The target is a YjgF-like protein from Dothideomycetes.

Target sequence: MLASRRAARTASRLTPTPAVHFAKVPLTLRTPSIAPQARTMTEIKLISTPKAAQPVAPYSQAVQAGSHIFVSGQIPADAKGTLVEGTIAEKTTVCCEGMKSILEAAGSSLARVVKVTVFLTSMDNFAEMNSVYEKYFGETKPARSCVAVHELPKGVPVELECIALSGSG

Starting minibinder sequence: MSLLDQFYFLLGKTKDIDEKEMLAIFRDVADAKKQGDERILLETMLKYAKYMEREMKDPEQKEAARELIRKIEEELRRVQ

Predicted complex (target, then binder):
Amino acid sequence: MLASRRAARTASRLTPTPAVHFAKVPLTLRTPSIAPQARTMTEIKLISTPKAAQPVAPYSQAVQAGSHIFVSGQIPADAKGTLVEGTIAEKTTVCCEGMKSILEAAGSSLARVVKVTVFLTSMDNFAEMNSVYEKYFGETKPARSCVAVHELPKGVPVELECIALSGSG
Amino acid sequence: MSLLDQFYFLLGKTKDIDEKEMLAIFRDVADAKKQGDERILLETMLKYAKYMEREMKDPEQKEAARELIRKIEEELRRVQ
Repeated sequence: MLASRRAARTASRLTPTPAVHFAKVPLTLRTPSIAPQARTMTEIKLISTPKAAQPVAPYSQAVQAGSHIFVSGQIPADAKGTLVEGTIAEKTTVCCEGMKSILEAAGSSLARVVKVTVFLTSMDNFAEMNSVYEKYFGETKPARSCVAVHELPKGVPVELECIALSGSG
Repeated sequence: MSLLDQFYFLLGKTKDIDEKEMLAIFRDVADAKKQGDERILLETMLKYAKYMEREMKDPEQKEAARELIRKIEEELRRVQ
């Protein structure tokens, strides 16, 4: 069992009365003499940067869990949270730049992305989205799903999320 | 695959057009599409397919651009 944190038990139970008789039976369950260092708890780190749109609900821009970074869906909003007007290509560009900024704040990069999910509100937008996507991911070619959904937050037509490896590539 | 889709795929493949110019091309094509006149869209695509052919350095991409140009010109003749 991994114990990440154990607040000290209440020491306030002390009474000045005679010693506790339990000291005669040390039934402490001990791990064998194997080093606990053979186990490493997966660390969870919340990632934030002012260079991407700030969360307006209970989520992080990204979460690092050990060797993997999970980036929240990027809608086409600038760092101030203002929705970007324009073409699907311009909106996709903003999503990719937000993702890039978040990954860089985590000490990673777009080159370390291993999975992308693209959400569209219509597959009519696929080719235009994909032409921009090619500029960002055409070399590394991470795993991808692309689906059309009924609605996205704030009525945007495109949203991207990704999973990346931690560390510099 | 539509001619517009083929146009977008070619534009996405080239490295010889910078991102600002690419986004300007997307905006012009979107504006032409919004007018709802197939001829205007085809003429806009033709203008930029010719531009791509001139700027591209990769022979395979240049040939793909020439083929796209031929297809657009054929379609323009049909929609007179």

None of these binders has been made or assayed; all structures and binding effects are predictions.

## Design 1: F26H

The first replacement, F26H, lies in helix 2 of the binder. The starting design cannot be placed reliably on the target, so F26 has no assignable partners. With F26H introduced, predicted affinity rises sharply, and this becomes the working design. H26 rests against target A89 and E128 and hydrogen-bonds to S131. Histidine keeps a flat ring while adding polar nitrogens, which probably helps fix the binder's orientation.

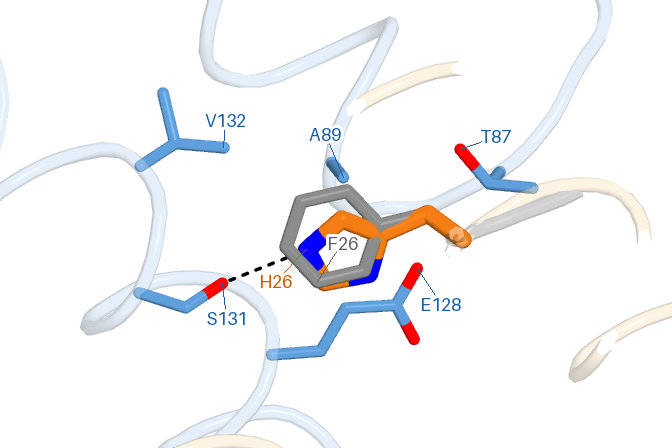
F26H is shown with the old side chain in gray, the new one in orange, and target T87, A89, E128, S131 and V132 in blue. Dashes in these pictures mark polar contacts in a single prediction; the description keeps to bonds found in a majority of the models.

## Design 2: T14Q

Binder T14, in a loop, shares a backbone hydrogen bond with target K135. Were the binder to take on T14Q, the expected result would be essentially unchanged binding. Q14 retains the bond, as befits a main-chain interaction. Elsewhere, binder Y8 gains a hydrogen bond to target E128, while binder M22 loses contact with target V132. The working design keeps T14.

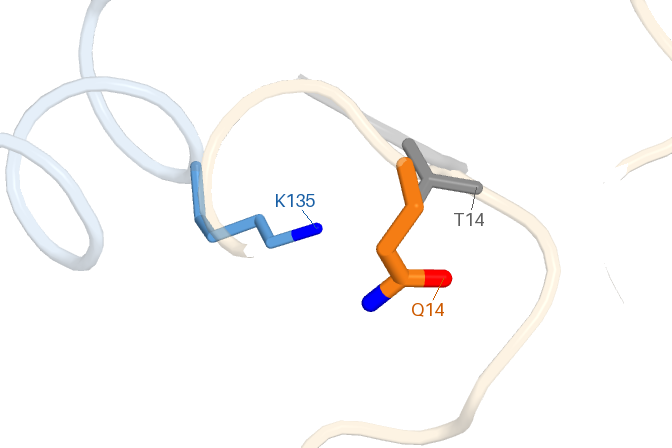
T14Q is shown beside target K135.

## Design 3: L23F

L23, in helix 2, lies against target A89 and E90. L23F in the binder weakens predicted binding and is set aside. F23 touches E90 and T93 but not A89. Binder M22 parts from target V132, and binder E19 loses both its hydrogen bond to target Y136 and its proximity to the like-charged E97. The larger ring may fit poorly and displace its neighbours along the helix.

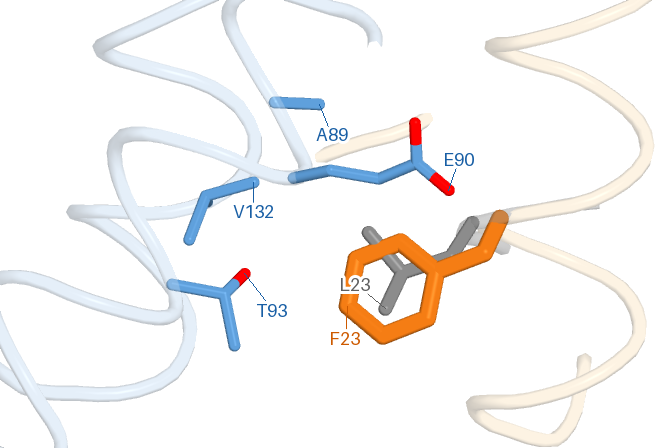
L23F is shown with target A89, E90, T93 and V132.

## Design 4: Y8M

Y8M replaces a helix 1 tyrosine that contacts target A127 and E128. The replacement seems to hurt modelled binding, so Y8 stays. M8 reaches the same two residues, leaving the loss unexplained by contacts alone. A rigid ring may cover this surface better than a flexible chain.

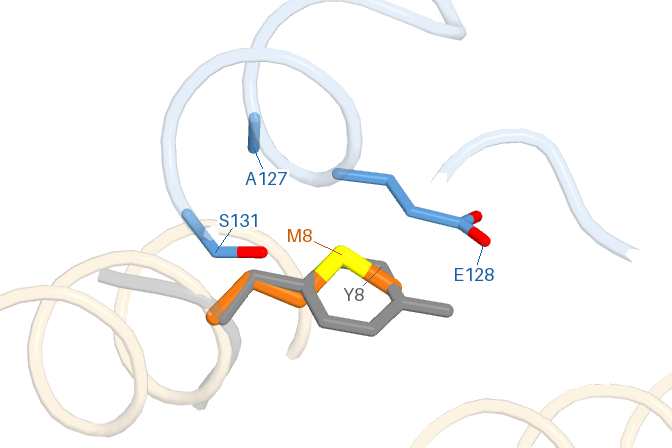
Y8M is shown with target A127, E128 and S131.

## Design 5: R27M

Binder R27, in helix 2, forms a salt bridge with target E90. With R27M applied, binding is predicted to be greatly reduced, and the replacement is dropped. The binder no longer has a well-defined position on the target. Methionine is long but uncharged, which suggests that the charge pair helps anchor helix 2.

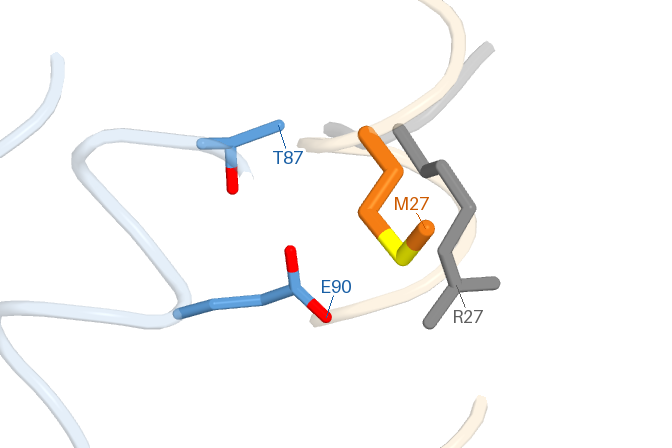
R27M is shown with target T87 and E90.

## Design 6: D5M

D5, early in the binder's first helix, sits against target A127. With D5M introduced, computed affinity falls, and the working design retains aspartate. M5 still meets A127, and binder R27 even adds close contact with target E90, so the contacts offer no clear reason for the decline.

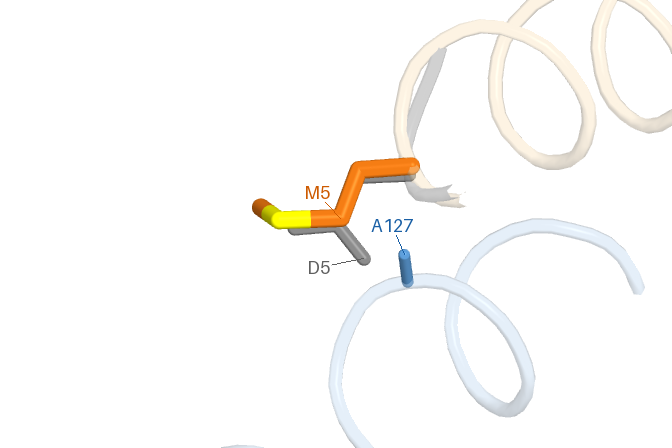
D5M is shown beside target A127.

## Design 7: L11E

L11, in helix 1, only grazes target K135. Were the binder to take on L11E, the predicted result would be a large loss of binding, so leucine is kept. Although glutamate could in principle pair with the lysine, no dependable binding arrangement emerges. Leucine may support the binder's own fold, or a charge here may be costly to shield from water.

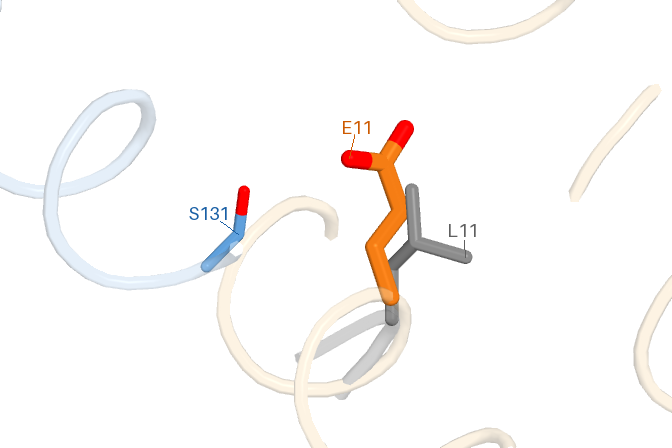
L11E is shown beside target S131.

## Design 8: T14W

T14W alters the loop threonine that has a backbone hydrogen bond with target K135. This replacement in the binder strengthens predicted binding and joins F26H in the working design. W14 has no persistent partner on the target, and binder M22 loses contact with target V132, so the contacts do not account for the gain. An effect on the loop's shape is one possibility.

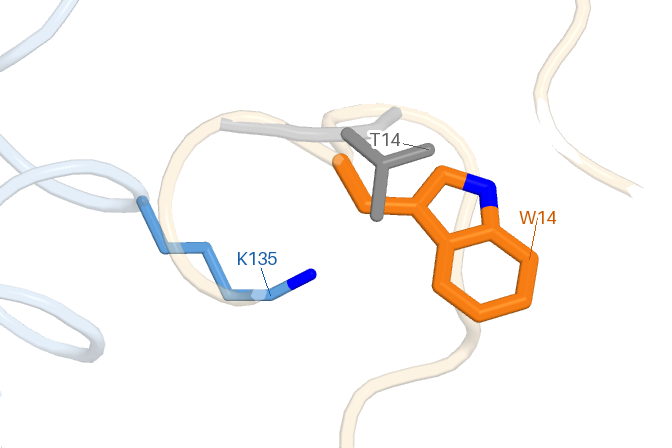
T14W is shown beside target K135.

## Design 9: F9L and H26N

This design pairs F9L in helix 1 with H26N in helix 2. Binder F9 lies against target F126, A127 and N130, while binder H26 contacts target A89 and E128 and hydrogen-bonds to S131. The pair seems to hurt modelled binding severely and is not retained.

L9 merely brushes N130, and N26 keeps only A89. Binder K13 also loses contact with target E134, and binder K15 its salt bridge with target E139. Both helices appear to lose support, although this design alone cannot apportion the effect.

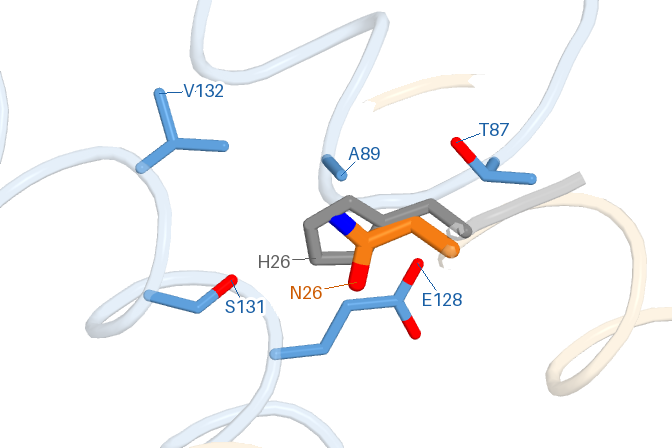
H26N is shown with target T87, A89, E128, S131 and V132.

## Design 10: G12R and E19Q

G12R and E19Q are made together. Binder G12, in helix 1, lightly touches target S131 and E134; binder E19, in helix 2, hydrogen-bonds to target Y136 and lies near the similarly negative E97. With both applied, expected binding is much reduced, and neither is kept. The complex has no reliable geometry. Arginine may be too large for the space glycine occupies, but a contribution from E19Q cannot be excluded.

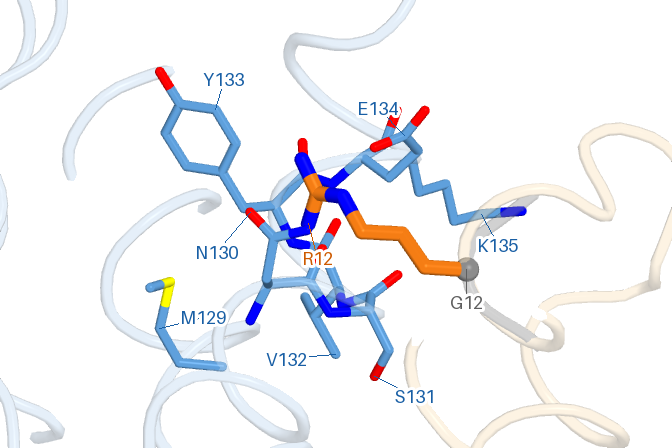
G12R is superimposed on the working design's pose, beside target residues M129 through K135.

## Design 11: F9L

F9L is now made alone, removing the binder ring that meets target F126, A127 and N130. With it introduced, predicted affinity falls, and the working design is unchanged. L9 makes no lasting contact with the target, and binder K13 again separates from target E134. The likely cost is that these contacts vanish with nothing gained elsewhere.

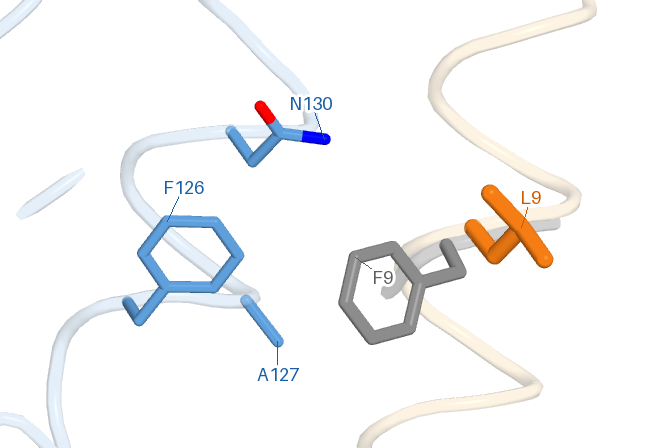
F9L is shown with target F126, A127 and N130.

## Design 12: Y8I

Y8I revisits the helix 1 tyrosine resting on target A127 and E128. Were the binder to adopt it, the computed result would be a substantial loss of binding, so tyrosine remains. I8 reaches only A127, and binder F9 loses contact with target N130. Isoleucine is shorter and branches near the backbone, which may explain why it fares worse than methionine. Both results suggest a preference for the aromatic side chain.

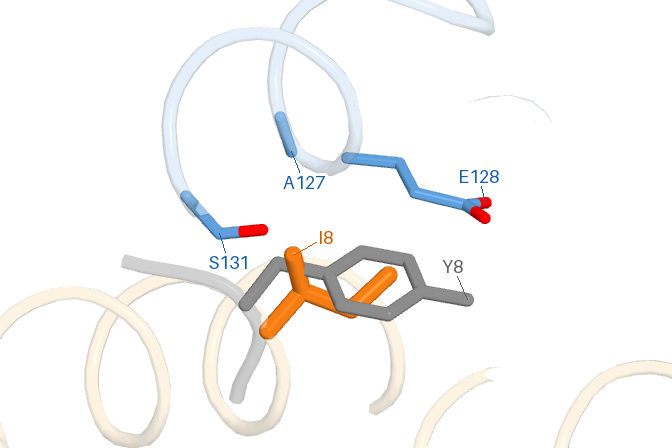
Y8I is shown with target A127, E128 and S131.

## Design 13: H26N

H26N alone replaces the histidine that contacts target A89 and E128 and hydrogen-bonds to S131. This change in the binder greatly weakens predicted binding and is discarded. N26 retains only A89, and renewed contact between binder M22 and target V132 does not compensate. H26N could therefore explain much of the loss in design 9. Since phenylalanine offers a ring without polarity and asparagine polarity without a ring, the site appears to need both.

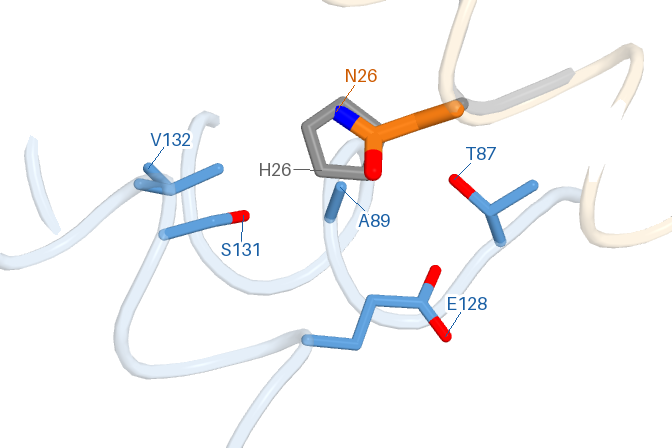
The single replacement H26N is shown among target T87, A89, E128, S131 and V132.

## Design 14: A30S

Binder A30, in helix 2, makes glancing contact with T87 in a target loop. A30S seems not to matter for predicted binding, and alanine stays. S30 touches T87 just as lightly, suggesting that this edge of the interface tolerates a small hydroxyl group without benefiting from it.

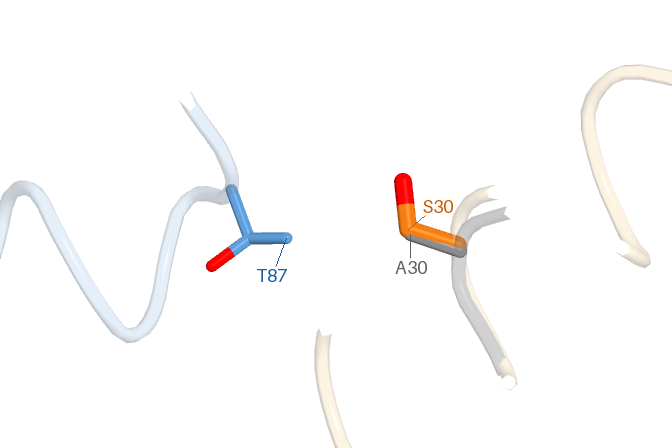
A30S is shown beside target T87.

## Design 15: R27D

R27D reverses the charge of the binder arginine that lies against target E90 and forms a salt bridge with it. With R27D applied, modelled binding is sharply reduced, so arginine is retained. No trustworthy placement of the binder remains. Aspartate probably repels E90, but neutral methionine also fares badly, making the missing salt bridge the simplest shared explanation.

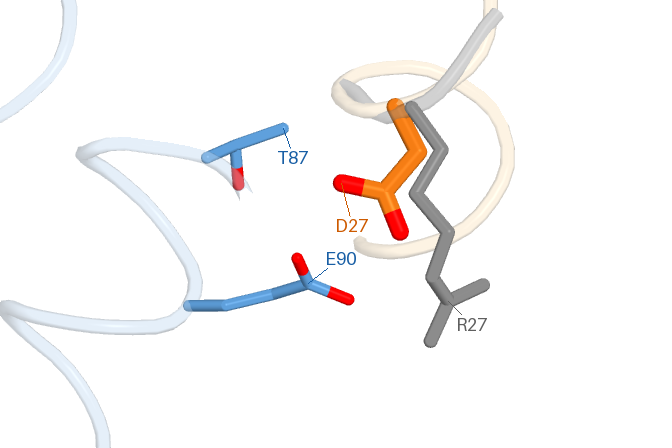
R27D is overlaid on the working design's pose, with target T87 and E90.

## Design 16: K15R and A30M

K15R changes a binder loop lysine that forms a salt bridge with target E139, and A30M enlarges the helix 2 residue that skims target T87. With both introduced, predicted affinity falls steeply, and the pair is rejected. The binder's position becomes uncertain. Methionine might crowd T87, or arginine might suit the loop poorly despite conserving its charge; the two effects cannot be separated.

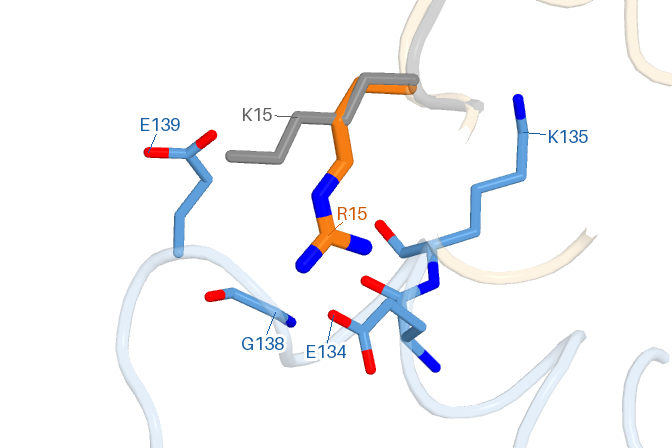
K15R is laid onto the working design's pose, near target E134, K135, G138 and E139.

## Design 17: F9S and E19I

F9S removes the helix 1 ring contacting target F126, A127 and N130. E19I removes the helix 2 carboxylate that hydrogen-bonds to target Y136 and sits near E97. Were the binder to take on both, the predicted result would be improved binding, and both enter the working design.

S9 only brushes target E134, and I19 lightly touches target T93 and K135. Binder M22 now settles against target S131 and V132, while binder K15 gains a backbone hydrogen bond with K135. Relieving repulsion from E97 may let helix 2 sit closer and outweigh the lost ring contacts, but neither replacement is examined alone, so the gain belongs to the pair.

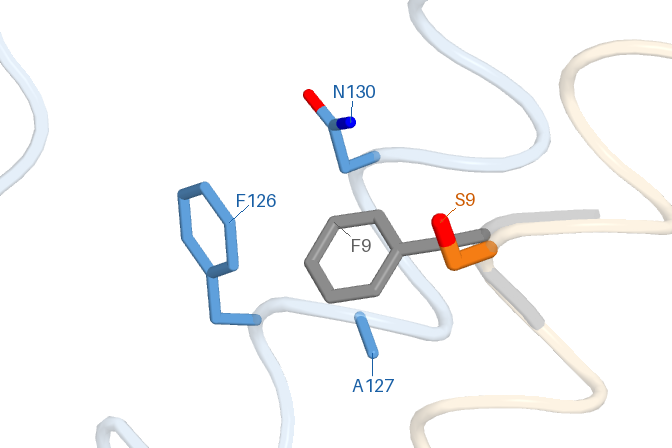
F9S is shown with target F126, A127 and N130.

## The final design and the target's preferences

Design 17 is the best overall. It carries F9S, T14W, E19I and F26H, has a confidently modelled interface, and is predicted to bind far better than the starting design.

Final sequence: MSLLDQFYSLLGKWKDIDIKEMLAIHRDVADAKKQGDERILLETMLKYAKYMEREMKDPEQKEAARELIRKIEEELRRVQ

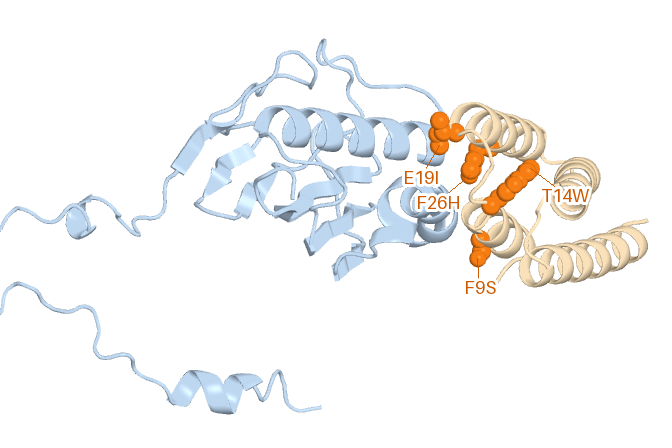
The final complex is shown with the target in pale blue, the binder in pale orange, and side chains that differ from the start as orange spheres.

The predictions favor a binder whose second helix spans two helical stretches of the target. Binder position 26 calls for histidine, a polar ring that meets target A89 and E128 and hydrogen-bonds to S131. Position 27 calls for a positive side chain, here arginine, opposite target E90. Aliphatic residues complete this face, with binder L23 against target A89, E90 and T93, and binder M22 against target S131, V132 and K135.

On the binder's first helix, the predictions favor tyrosine at position 8, over target A127 and E128, and aspartate rather than methionine at position 5, beside A127. Binder K13 adds a salt bridge with target E134, and binder loop residues K15 and I17 hold target K135 through backbone hydrogen bonds. Tryptophan is favored at position 14 despite lacking a stable target contact, as are serine at 9 and isoleucine at 19 in combination. Position 30 accepts either alanine or serine.

The predictions argue against removing or reversing the binder's charge at position 27, using phenylalanine or asparagine at 26, and exchanging the ring at 8 for an aliphatic chain. They also disfavor phenylalanine at 23, glutamate at 11 and leucine at 9, along with the pairings of G12R with E19Q and K15R with A30M.